Researcher: The target is a flavoprotein from Actinomycetes: MNDQGAPVLYAIVTGSPVARDVGRLVDLAQAAGWDVCVIASPYGRRFIGADALEAKTGHPVRSEYKDPGTPDVLPPAEAMVVAPITCNSLGKWAAGISDTLPLGLLVEAVGKRLPVVAVPSSNRAQISFPAIQDAIRKLSDWGVTMLIGDDVYPQPEPGAGGNAHLFPWHLAWQAVLSHPWRAAS

The starting minibinder is: SEKSREYREKKRKFIERGEALLAKRRASPPTAETSREFVKEVKELLKEAPSNDALAKDILSYADADASDPEFAELKARHLEGMLEFYIEQLKQ

Modeller: All structures and binding effects here are computed estimates, untested by experiment.

Researcher: Should I expect the binder mutations D58M/D66S/R78H/H79N to boost binding?

Modeller: No, expect a steep decline. Binder Asp58 starts with a salt bridge to target Arg24, which methionine cannot make, and His79 hydrogen-bonds to the target's Val152 backbone. The other two positions only graze the target. The variant has no reliable pose, so blaming the lost charge is an inference.

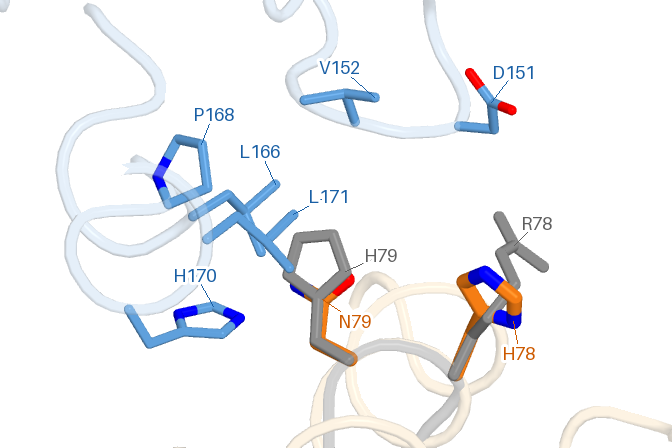
H79N and R78H overlaid on the earlier pose near target Asp151, Val152 and His170, with old side chains gray, new ones orange and target residues blue. Each close-up shows one of several predicted models, with close polar atoms joined by dashes; only those that persist from model to model count as bonds in the text.

Researcher: Is D58F/Y62D/M83N/F86S better, worse or a tie?

Modeller: Far worse, by prediction. Besides removing the salt bridge, it puts small polar groups where binder Met83 and Phe86 rest against target His170 and Gln174. That may cost nonpolar contact, but no mutation can be singled out.

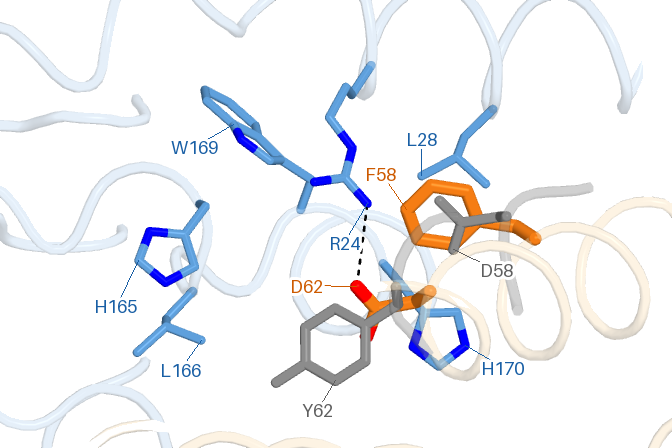
D58F and Y62D near target Arg24, Leu28 and His165.

Researcher: Does R78A/F86R undermine the working design?

Modeller: Yes, severely in the prediction. Binder Arg78 only brushes target Asp151, so I suspect the exchange of Phe86's ring, beside target Gln174, for a flexible, charged chain.

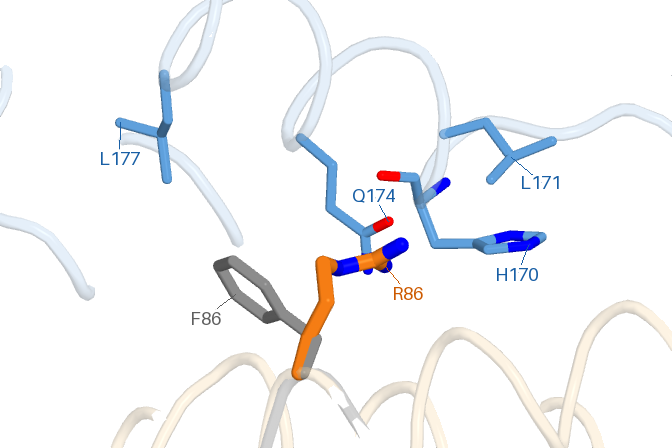
F86R overlaid near target His170 and Gln174.

Researcher: What's the binding verdict on F72Y/L75D?

Modeller: Unfavorable: much weaker predicted binding. Binder Phe72 and Leu75 both lean on target Pro154. An added hydroxyl and a carboxylate may be costly to bury there, and aspartate could repel target Asp151.

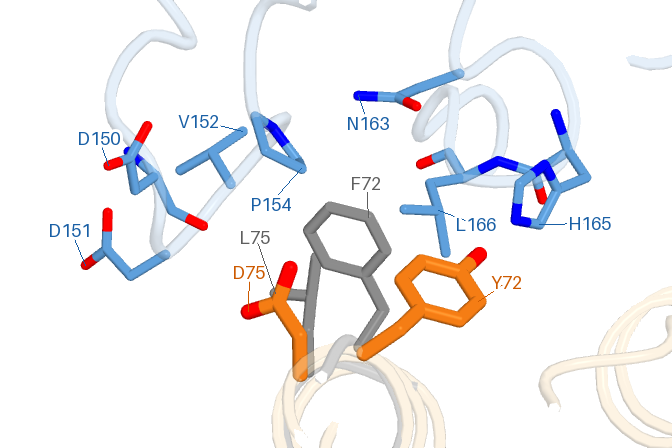
F72Y and L75D overlaid near target Asp151, Pro154 and Leu166.

Researcher: What is the expected affinity change for L75E/M83S?

Modeller: A large decrease. Glutamate again brings negative charge toward target Asp151, while serine is probably too short to replace methionine against target His170.

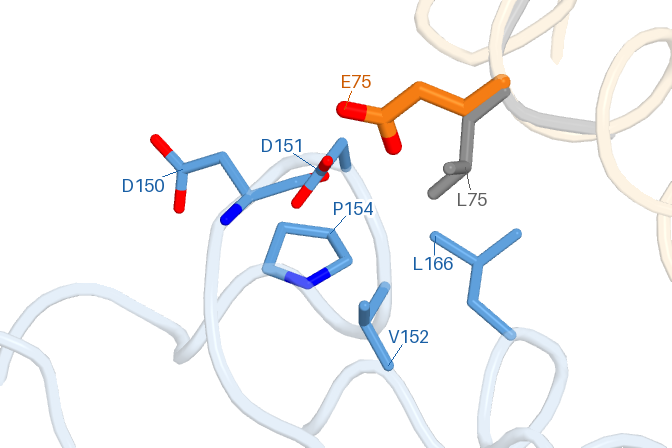
L75E overlaid near target Asp151 and Pro154.

Researcher: Should I expect A54K/L55Y/D66W/H79R to boost binding?

Modeller: No, expect a sharp decline. Three lightly touching positions on binder helix 3 grow bulkier, and arginine replaces the histidine lying against target His170 and Leu171. Crowding is possible, but without a dependable pose the cause stays open.

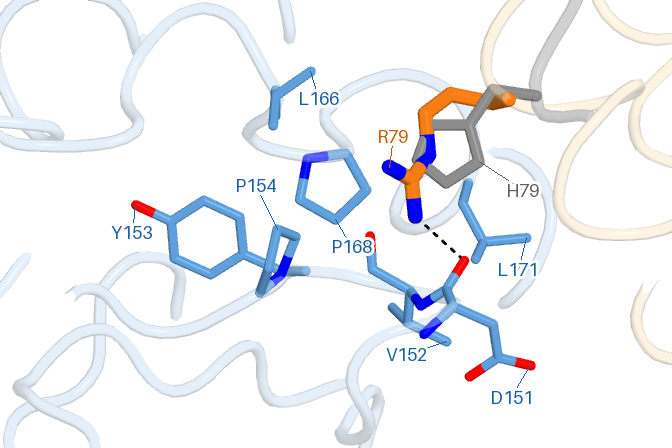
H79R near target Asp151, Val152 and Leu171.

Researcher: How would you tag A54M/D66V/L75K/H79N: better, worse or tie?

Modeller: Much worse, as modelled. Lysine puts a charge where leucine meets target Pro154, and asparagine shortens the side chain reaching target Val152. Their effects can't be separated from the two helix 3 mutations.

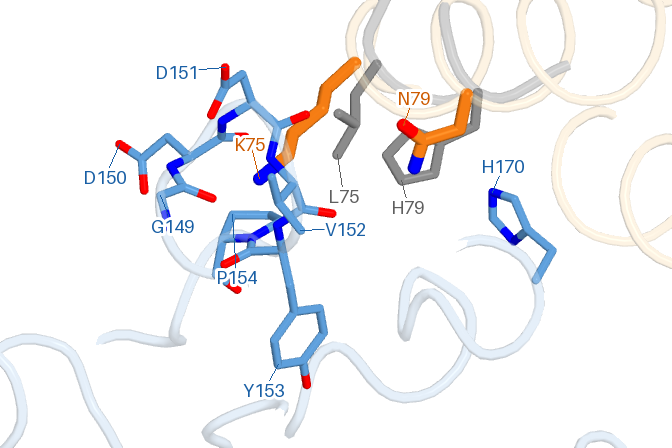
H79N and L75K overlaid near target Asp151, Val152 and Pro154.

Researcher: Does L55D/D66Y/A67R/F86E undermine what the working design does well?

Modeller: Yes, predicted binding falls steeply. Binder Leu55, close to target Leu28, and Phe86, against target Gln174, both become acids. Stripping water from those charges would plausibly cost more than this surface repays.

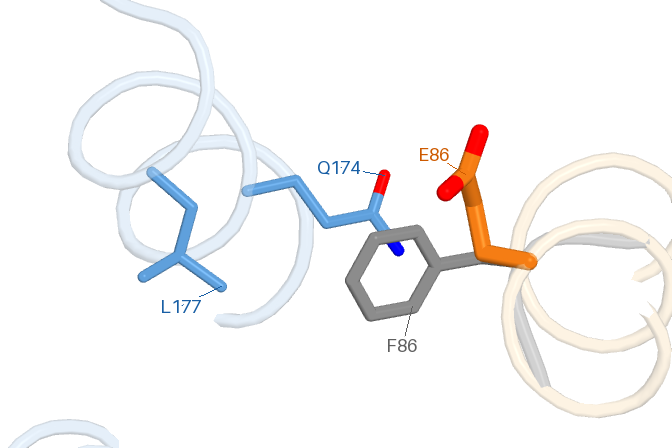
F86E overlaid near target Gln174 and Leu177.

Researcher: What's the verdict on L55I/F86W?

Modeller: Unfavorable: weaker predicted binding. Both stay hydrophobic, but isoleucine branches nearer the backbone and tryptophan is larger. They may fit poorly near target Leu28 and Gln174, though no trustworthy pose confirms it.

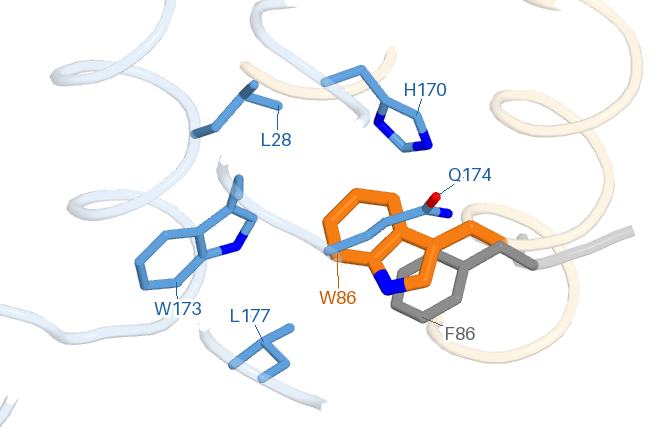
F86W near target Leu28, Trp173 and Gln174.

Researcher: What affinity change is expected for L75R/M83D?

Modeller: A large decrease. Two nonpolar residues on binder helix 4, touching target Pro154 and His170, become charged. Any attraction between arginine and target Asp151 apparently fails to compensate.

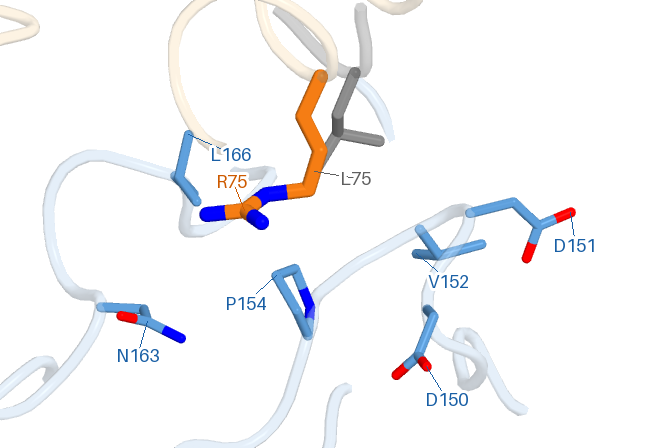
L75R overlaid near target Asp151 and Pro154.

Researcher: Should I expect a boost from K76A/F86Y?

Modeller: Yes, a large boost is predicted, and this becomes the working design. Where phenylalanine met target Gln174, tyrosine nestles against target Leu28 and Trp173, hydrogen-bonding to the former's backbone and to the latter. Binder Ala76 just grazes target Leu166, where lysine had no steady partner. Binder Leu55 gains contact with target Asp27 and Ala31, although some packing elsewhere is lost and binder Asp58 nears the like-charged Asp27. The hydroxyl probably anchors the ring, but neither mutation appears alone.

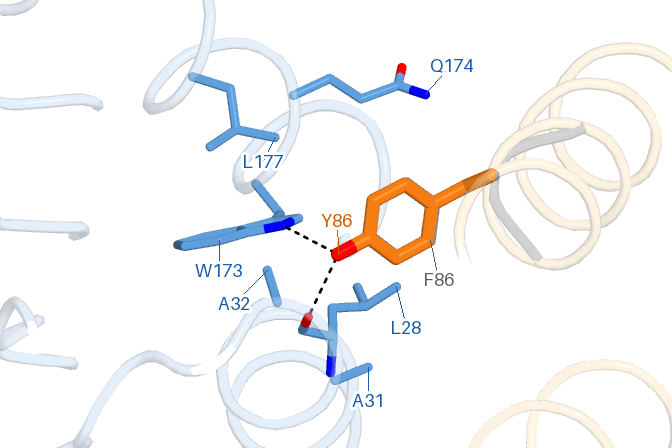
F86Y near target Leu28 and Trp173, with the old binder overlaid on the new pose.

Researcher: Better, worse or tie for I59L/Y62S/M83L/Q90I?

Modeller: Better, by prediction, and all four carry forward. Binder Ser62 hydrogen-bonds to target Arg24, which tyrosine only skimmed, and binder Asp58 engages that arginine through a salt bridge and a backbone hydrogen bond. Perhaps the smaller residue makes room. Binder Ile90 sits against target Ala31 more fully than glutamine did, Leu83 keeps the contact with target His170, and position 59 still has no steady partner. The credit can't be divided.

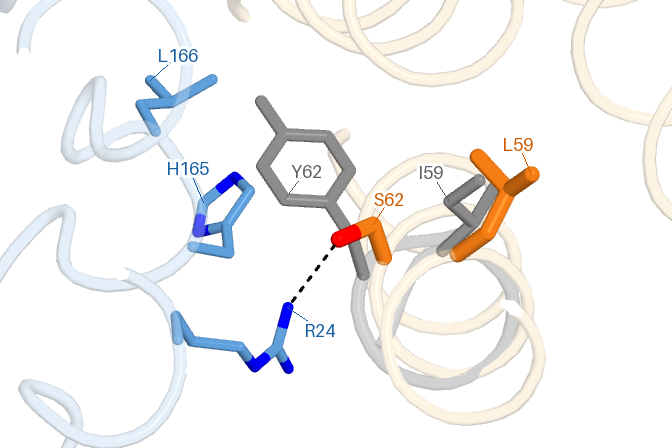
Y62S and I59L near target Arg24, His165 and Leu166.

Researcher: Does D58V/D69N/R78V/Y86F undermine this working design?

Modeller: Yes, heavily in the model. It removes the charge pairing with target Arg24, the hydroxyl bonding to target Leu28 and Trp173, and the arginine now reaching target Asp151's backbone. It also alters the hydrogen-bond partner of target His165. These polar losses probably add up.

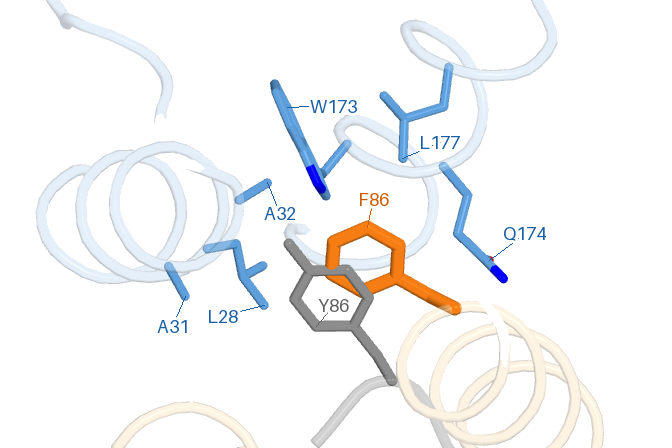
Y86F near target Leu28 and Trp173.

Researcher: What's the binding verdict on F72Y/L75K/A76V/H79R?

Modeller: Unfavorable: far weaker predicted binding, with no settled pose. All four alter the binder surface facing target Pro154 and Leu166. Once more a charge replaces Leu75, suggesting that its nonpolar contact matters.

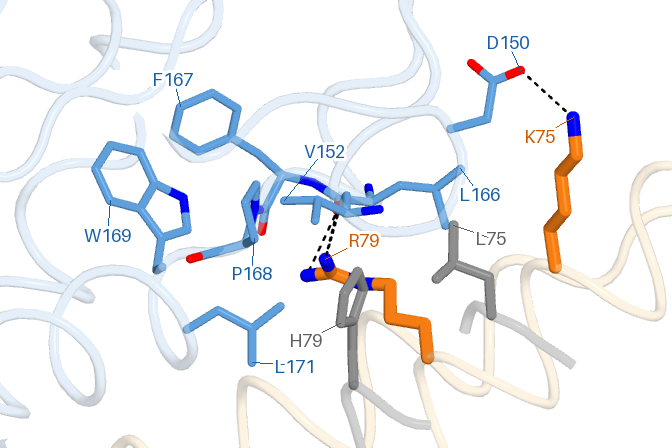
H79R and L75K near target Asp150, Val152 and Leu166.

Researcher: What is the expected affinity change for P29E/H79Q?

Modeller: None to speak of, so the working design stays. Glutamine keeps the hydrogen bonds histidine now makes to the backbone of target Val152 and Leu166, which may suffice despite lost contact with target His170 and Leu171. Binder position 29, in a loop, has no steady contact either way.

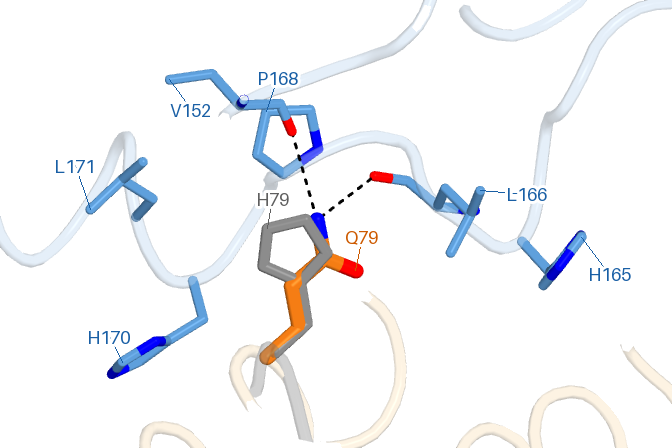
H79Q near target Val152, Leu166 and His170.

Researcher: Should I expect A54G/A65V to boost binding?

Modeller: No, expect a large decline. These helix 3 alanines lie against target Asp27 and His165, respectively. Glycine removes a methyl group, valine adds bulk, and both favor helices less, so either fit or helix stability could suffer.

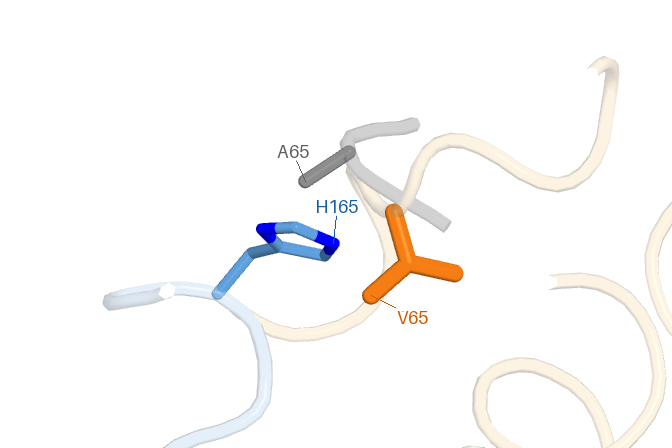
A65V overlaid beside target His165.

Researcher: Is S68A/H79N better, worse or a tie?

Modeller: A predicted tie, so neither is kept. Asparagine retains only histidine's hydrogen bond to the target's Leu166 backbone, and binder position 68 stays without a steady partner. This tolerance suggests that the earlier H79N designs suffered from their other mutations, though the background differed.

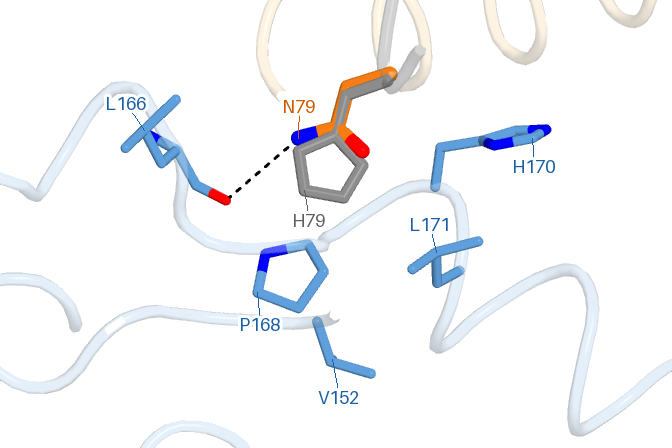
H79N near target Val152, Leu166 and His170.

Researcher: Does S61E/H79R undermine the working design?

Modeller: No, it is predicted to keep pace, and isn't adopted. Glutamate turns serine's hydrogen bond with target Arg24 into a salt bridge. Binder Arg79 gives up target Leu166 and His170 but bonds to the backbone of target Asp151 and Val152, while binder Arg78 loses its bond to Asp151. Gains and losses seem to cancel.

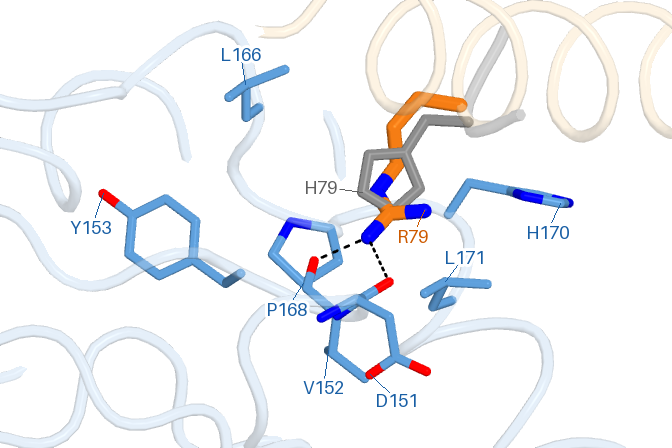
H79R near target Asp151, Val152, Pro168 and Leu171.

Researcher: Which design is best overall?

Modeller: The one carrying I59L/Y62S/K76A/M83L/F86Y/Q90I, predicted to bind far better than the start, with a confidently modelled interface: SEKSREYREKKRKFIERGEALLAKRRASPPTAETSREFVKEVKELLKEAPSNDALAKDLLSSADADASDPEFAELAARHLEGLLEYYIEILKQ

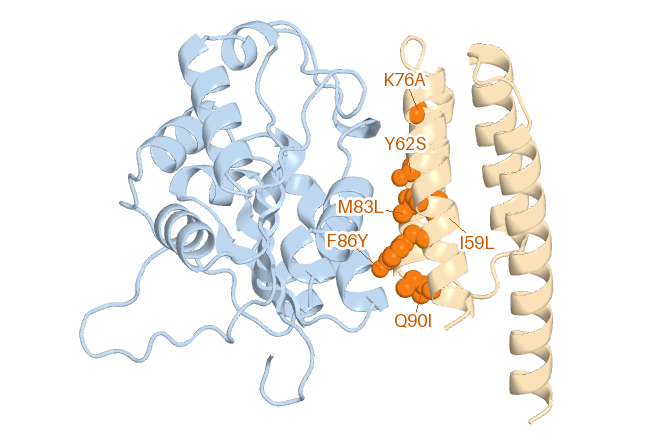
The whole final complex, with the target pale blue, the binder pale orange and side chains that differ from the start as orange spheres.

Researcher: What does this target want from a binder?

Modeller: On binder helix 4, the predictions favor Tyr86, offering both a ring and a hydroxyl to target Leu28 and Trp173. They favor nonpolar side chains at 75, 83 and 90, plus loop residue Phe72, to cover target Pro154, His170, Ala31 and Leu166. Position 79 suits a hydrogen-bond donor to the target's backbone, with glutamine, asparagine and arginine each matching histidine in an improved background.

On helix 3, they favor Asp58 and polar residues at 61 and 62 around target Arg24, Leu55 against target Leu28, and alanines at 54 and 65, with nearby binder Asp69 bonding to target His165.

They disfavor charge at binder position 75, small polar residues at 83, nonpolar replacements for Asp58, and charged, small or oversized residues at 86. All of these preferences are inferred from mutations made in combination.